The starting design was a 73-residue minibinder with two helices and a short C-terminal loop, and it had no reliably modelled position on its target, the FlgN protein from Posidoniimonas. All structures and binding outcomes here were computed, and none was tested by experiment.

Target: MDIATAEPTGLQETPEWGDRIAGLLSELMQTQRELLSLLSKKRELVAARDSDGLNQLHADEAKLVARLQGCCQQRQRLLDEAEGVGMPSRSLETLAGALPSESRQRLRPDIRDARRQSRLLQHQSLANWVLVQRSLLHLSQMTEIIATGGRMRPTYGKESPTAKGGTLVDQAV

Starting design: SNEEFKKIIKAQEKVYKEFMKEIDEVEEEEDDDDEDKDKKDIKKEKKEKLMMRALAEFDKLFIKLIELRTKLV

Modelled complex:
Amino acid sequence: MDIATAEPTGLQETPEWGDRIAGLLSELMQTQRELLSLLSKKRELVAARDSDGLNQLHADEAKLVARLQGCCQQRQRLLDEAEGVGMPSRSLETLAGALPSESRQRLRPDIRDARRQSRLLQHQSLANWVLVQRSLLHLSQMTEIIATGGRMRPTYGKESPTAKGGTLVDQAV
Amino acid sequence: SNEEFKKIIKAQEKVYKEFMKEIDEVEEEEDDDDEDKDKKDIKKEKKEKLMMRALAEFDKLFIKLIELRTKLV
Repeated sequence: MDIATAEPTGLQETPEWGDRIAGLLSELMQTQRELLSLLSKKRELVAARDSDGLNQLHADEAKLVARLQGCCQQRQRLLDEAEGVGMPSRSLETLAGALPSESRQRLRPDIRDARRQSRLLQHQSLANWVLVQRSLLHLSQMTEIIATGGRMRPTYGKESPTAKGGTLVDQAV
Repeated sequence: SNEEFKKIIKAQEKVYKEFMKEIDEVEEEEDDDDEDKDKKDIKKEKKEKLMMRALAEFDKLFIKLIELRTKLV
């Protein structure tokens, strides 16, 4: 019907690519920064074994995960639009590479920083996962020792009853 | 891909929803005597173990999500 004349459609679908990419990268990096802060808080709570604190952190984490999903959707829409007008659409970086020099220069640090933050997130999420795995192993070993009466029975539990006296004698170890 | 990213996000949400359900069940466990210190300690230990299990599953999925992040740029 109204293909070429849909000026709001045609003209509004070829906006300043640099501004759209910058806005998306800004939201992505803000989300990444908040996730990094959350992972740091999570490590502290795991180390403190603060299960109530970890439970309270879940709502914040769910919100940040939803924001990442929004970033994915925005990225895909942007790249689909770029493909529709014959621009490079393999990635935000390749699309940015096809822009005028001023836009490329502006976006270059944002692209670099977004990648750096992604690698840091990967490192921190793996570190958290390792910490949680070690904590689970520790809890499982403690539970098994208590149930079996084995390696978990340090002198503490037995030594207390010696206060009943009399038997004294063999505090020798 | 965006669809793989969405699937991981949905899987994370499912893990947390199942965790919340299990925590509620522990909280609803019979506590005939809230003053029973041993029973209170056992309840706390159960919640800690559940929390660590859920975090392990969530963090495993989160690692995959972050690996996909290099594709967002």

Changes were always to the binder, and each variant was built from and compared with the best design so far, called the reference.

## Variant 1

Q12->R lay in the first helix, F62->M and T70->R in the second; the old residues had no assignable contacts. Relative to the start, the variant probably bound far better, and it became the reference.

R12 formed a salt bridge with target E61, hydrogen-bonded to H58 and rested against V65. M62 lay against target L35 and E61, and R70 against S118. Charge pairing and a flexible hydrophobic side chain may have settled the binder, though no change could be credited alone.

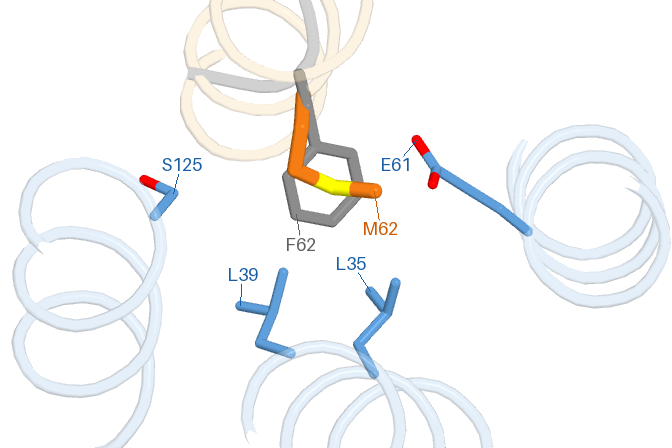
F62->M near target L35, L39, E61 and S125, with the old side chain gray, the new one orange and target residues blue. Only one of the repeated predictions is pictured each time, with dashes for its possible hydrogen bonds; the description keeps to bonds found in a majority of the models.

## Variant 2

R12->L replaced the partner of target H58, E61 and V65. Alongside came D38->F, away from the interface, and K71->E, where lysine had grazed target R75. Predicted binding deteriorated.

L12 kept only target V65, while F38 and E71 made no lasting contact. Losing the salt bridge and hydrogen bond was a plausible cause.

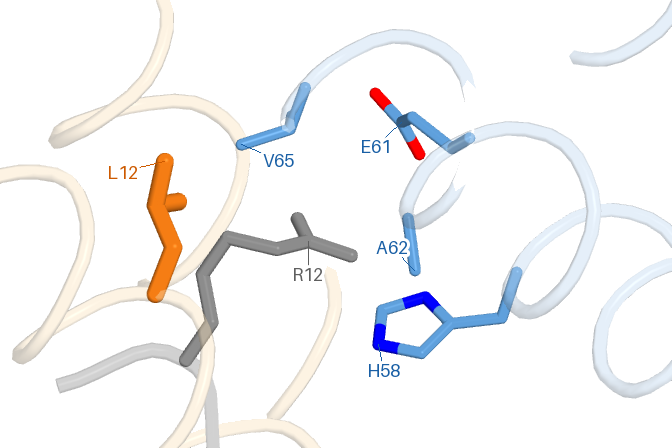
R12->L near target H58, E61 and V65.

## Variant 3

L72->F enlarged a loop residue that touched target L28, C72 and R75 and hydrogen-bonded to R75 through its backbone. Modeling suggested that the binder gained affinity, and this became the reference.

F72 kept those contacts and also reached target L24, L25, C71 and L92. The ring apparently filled a hydrophobic pocket that leucine had only partly occupied.

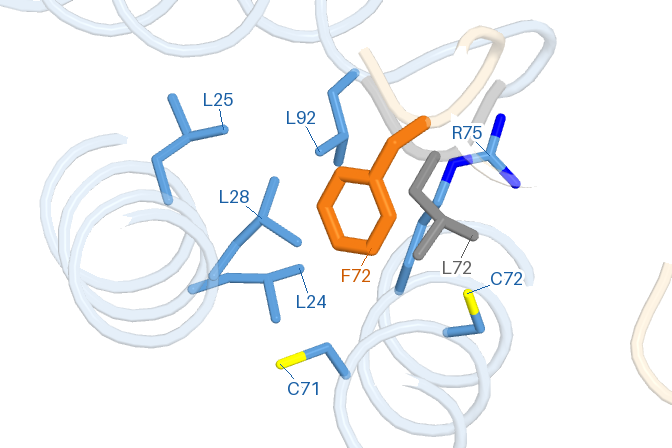
L72->F among target L24, L25, L28, C71, C72, R75 and L92.

## Variant 4

K6->E, M62->W and E67->D altered residues that had, respectively, brushed target Q69, leaned on L35 and E61, and hydrogen-bonded to Q122. Predicted affinity diminished versus the reference.

E6, W62 and D67 hydrogen-bonded to target Q69, S125 and Q122, respectively, and W62 touched L35 and V65. However, binder F5, I9 and R12 each lost a contact, perhaps because the bulky tryptophan displaced the first helix.

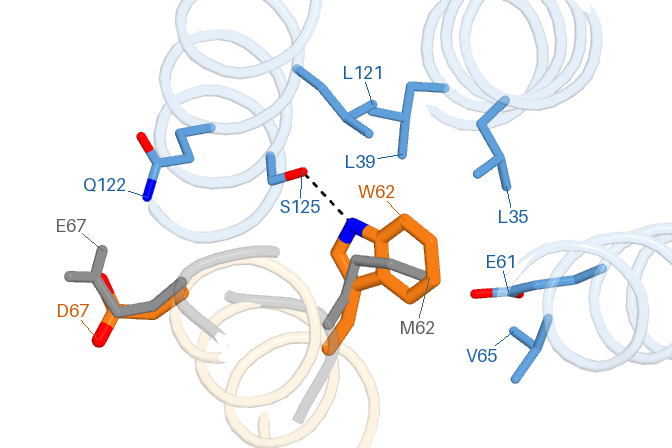
M62->W and E67->D near target L35, V65, Q122 and S125.

## Variant 5

D59->S removed a second-helix aspartate that formed a salt bridge with target K42 and lay against N128 and W129. Relative to the reference, this variant probably bound far worse.

S59 touched only target W129. As the sole change, it implicated the carboxylate, since neutral serine could not balance the lysine's charge.

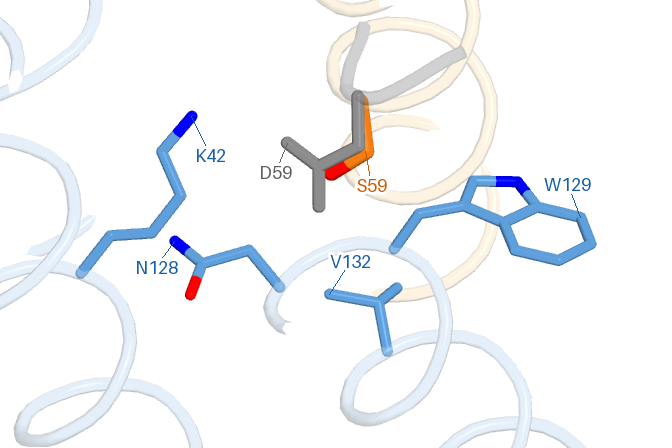
D59->S near target K42, N128 and W129.

## Variant 6

R12->Q and M62->F restored starting residues, and R70->S accompanied them. R12 had touched target E61 and V65, M62 had met L35 and E61, and R70 had skimmed S118 and Q122. Computed binding deteriorated sharply.

Q12 made no persistent contact, and S70 remained peripheral. F62 reached target L35, L39, V65 and S125, so it did not lack neighbors. The missing E61 salt bridge, ring bulk, or both may have been responsible.

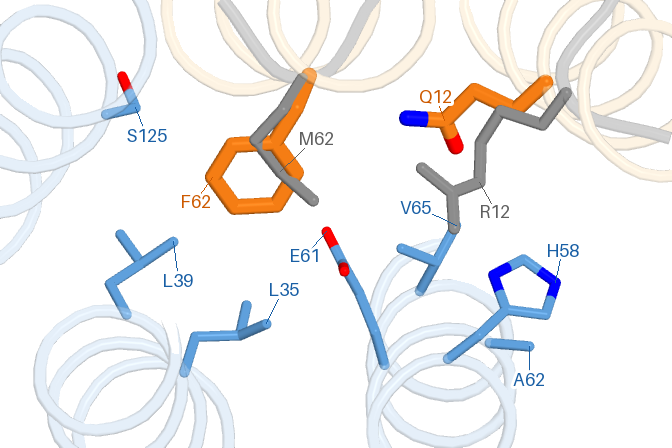
M62->F and R12->Q near target L35, L39, E61, V65 and S125.

## Variant 7

E48->N and D59->K replaced second-helix acids: E48 had paired with target R49 and touched L139, and D59 had paired with K42. Modeling suggested a large loss of affinity.

The binder could no longer be placed reliably. A lysine facing target K42 would turn attraction into repulsion, although the change at 48 may have contributed.

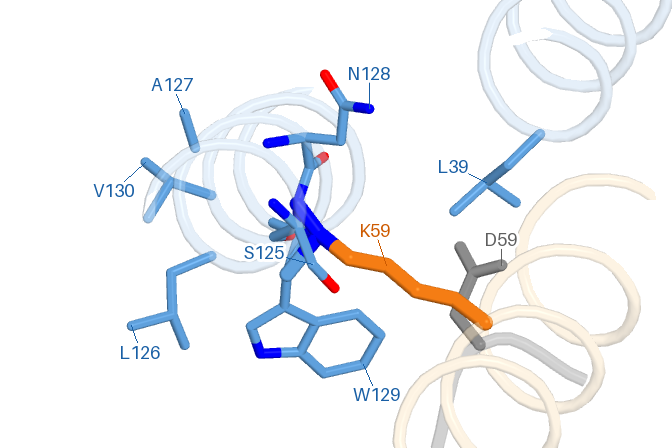
D59->K near target L39, N128 and W129.

## Variant 8

L55->E put a charge in the second helix where leucine had rested against target L54 and V132. Predicted affinity was about the same, and the reference stayed.

E55 kept both contacts and formed a salt bridge with target K42, but also approached the like-charged E61. Attraction and repulsion may have cancelled.

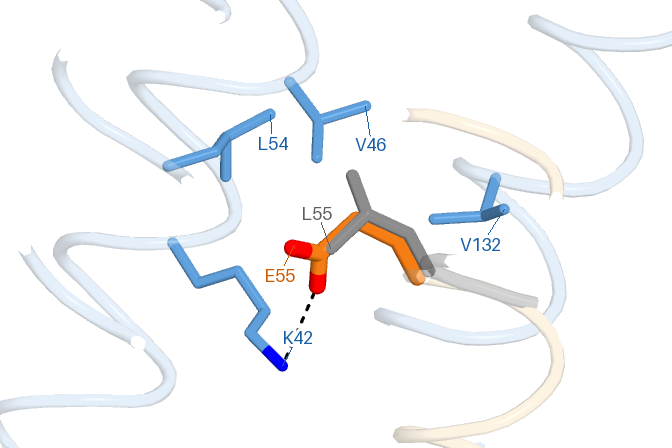
L55->E near target K42, L54 and V132.

## Variant 9

R12->K and D59->Y altered the salt-bridge partners of target E61 and K42, respectively. Relative to the reference, the pair probably bound far worse.

K12 still paired with target E61 but lost V65. Y59 spread across target L39, K42, N128, W129 and V132 and hydrogen-bonded to N128. As with serine, the K42 salt bridge was gone, and broader contact apparently could not replace it.

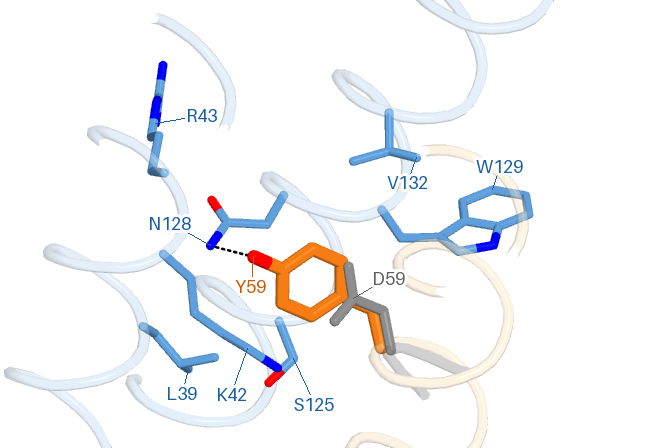
D59->Y near target L39, K42, N128, W129 and V132.

## Variant 10

F5->T and Y16->T shrank first-helix aromatics, and R53->M changed the second helix. F5 had covered target L68, Q69 and C72; Y16 had hydrogen-bonded to N55 and lain against H58; R53 had touched L136. Predicted binding deteriorated greatly.

T5 retained only target Q69, T16 hydrogen-bonded to H58 instead of N55, and M53 kept L136. Lost aromatic coverage was a likely explanation.

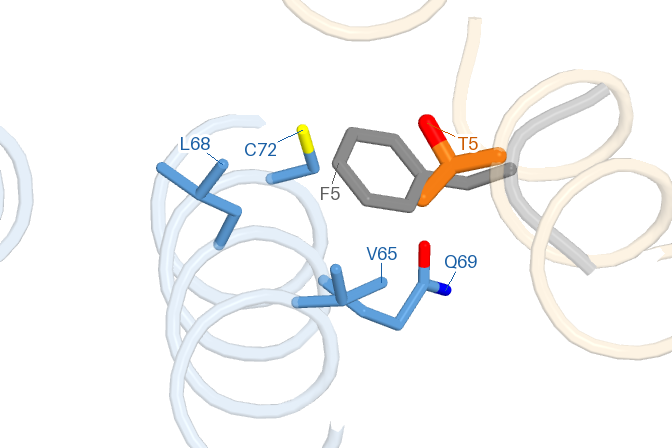
F5->T near target L68, Q69 and C72.

## Variant 11

M20->F, M51->F and R53->E were combined. First-helix M20 had grazed target N55; in the second helix, M51 had met S51, L54 and N55, and R53 had met L136. Modeling suggested that the binder lost much affinity.

F20 found no stable partner, F51 kept only target L54, and E53 scarcely reached L136. Binder Y16 lost its hydrogen bond and E48 its salt bridge. Rigid rings may have fitted poorly around target N55.

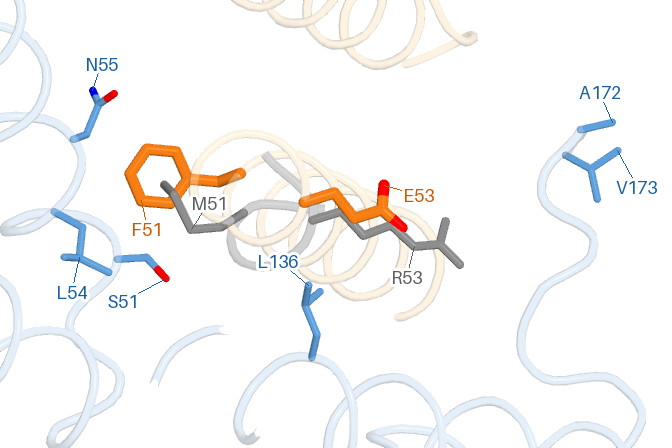
M51->F and R53->E near target S51, L54, N55 and L136.

## Variant 12

K49->L and R69->W replaced second-helix hydrogen-bond donors. K49 had bonded to target S140, and R69 to Q32 and S118 while touching L68. Predicted affinity diminished versus the reference.

L49 lay against target L136, L139 and S140, and W69 touched only L28. Hydrophobic contact seemingly did not repay the lost hydrogen bonds.

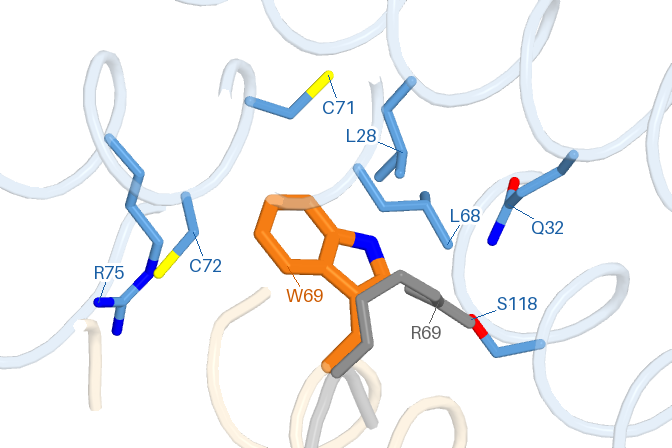
R69->W near target L28, Q32, L68 and S118.

## Variant 13

K49->S, A56->I and I63->S all lay in the second helix. K49 had bonded to target S140, A56 had lightly touched W129, V132, Q133 and L136, and I63 had lain against S125, L126 and W129. Relative to the reference, the variant probably bound far worse.

S49 lost the bond, I56 pressed against target V132, Q133 and L136, and S63 only hydrogen-bonded to S125. Uncovering target L126 and W129, or crowding at 56, could have been costly.

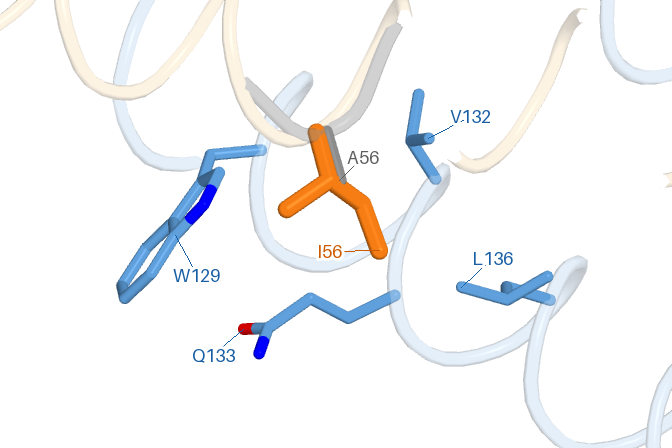
A56->I near target W129, V132, Q133 and L136.

## Variant 14

R53->Y and R70->Q replaced arginines that had touched target L136 and skimmed S118 and Q122, respectively. Computed binding deteriorated.

Y53 kept target L136 and Q70 stayed marginal, so these contacts explained little. Elsewhere, binder E67 lost its hydrogen bond to target Q122.

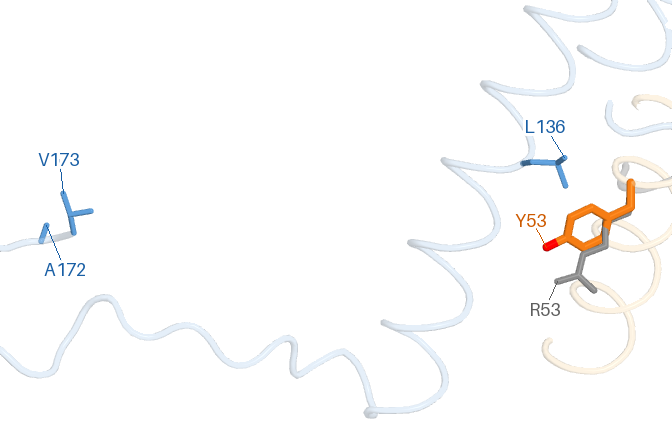
R53->Y near target L136.

## Variant 15

E48->K reversed the charge of the residue that paired with target R49 and touched L139, while nearby A54->H changed one without regular target contact. Modeling suggested that the binder gained affinity, and both changes were kept.

K48 only brushed target R49, S51 and L139, and H54 made no lasting contact. The backbone of binder A56 gained a hydrogen bond to target W129, but so had several unsuccessful variants. The contacts did not explain the gain.

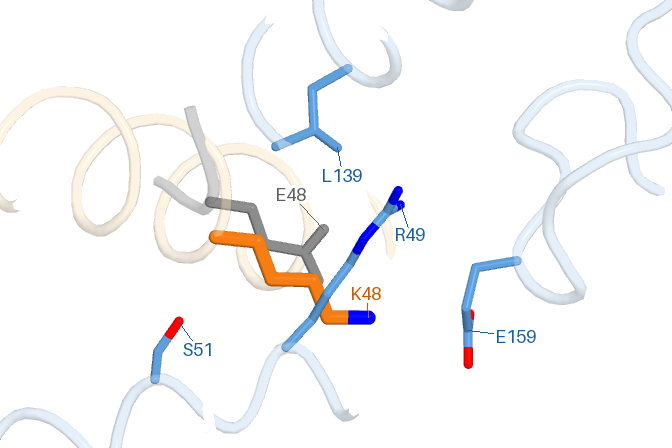
E48->K near target R49, S51 and L139.

## The resulting design

Variant 15 was the best overall, carrying Q12->R, E48->K, A54->H, F62->M, T70->R and L72->F. It had a confidently modelled interface and was predicted to bind far better than the start.

Final design: SNEEFKKIIKAREKVYKEFMKEIDEVEEEEDDDDEDKDKKDIKKEKKKKLMMRHLAEFDKLMIKLIELRRKFV

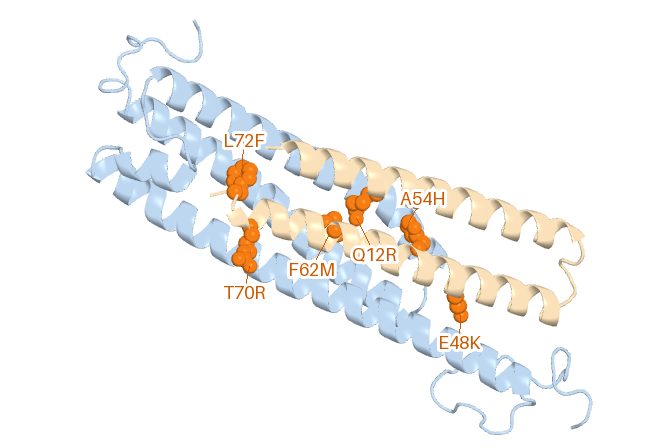
The final complex, with the target pale blue, the binder pale orange and side chains differing from the start as orange spheres.

## What the target wants

The clearest predictions, from single changes, favored aspartate at binder position 59, opposite target K42, and phenylalanine at 72, in the pocket around target L24, L28 and L92. Position 55 tolerated leucine or glutamate.

Combined changes gave less certain support to arginine at 12, facing target E61; aromatics at 5 and 16; flexible methionines at 51 and 62; and a small residue at 56. They also favored hydrophobic I63 against target L126 and W129, and the hydrogen-bond donors K49 and R69. The K48 and H54 pair was preferred for unclear reasons, showing that the salt bridge to target R49 was dispensable.

The predictions argued against neutralizing or reversing the charge at 59, shrinking the first-helix aromatics, and putting rings at 51, 62 or 69. Extra contact favored predicted binding when it filled a hydrophobic pocket, but not when it came at the cost of the pairing with target K42.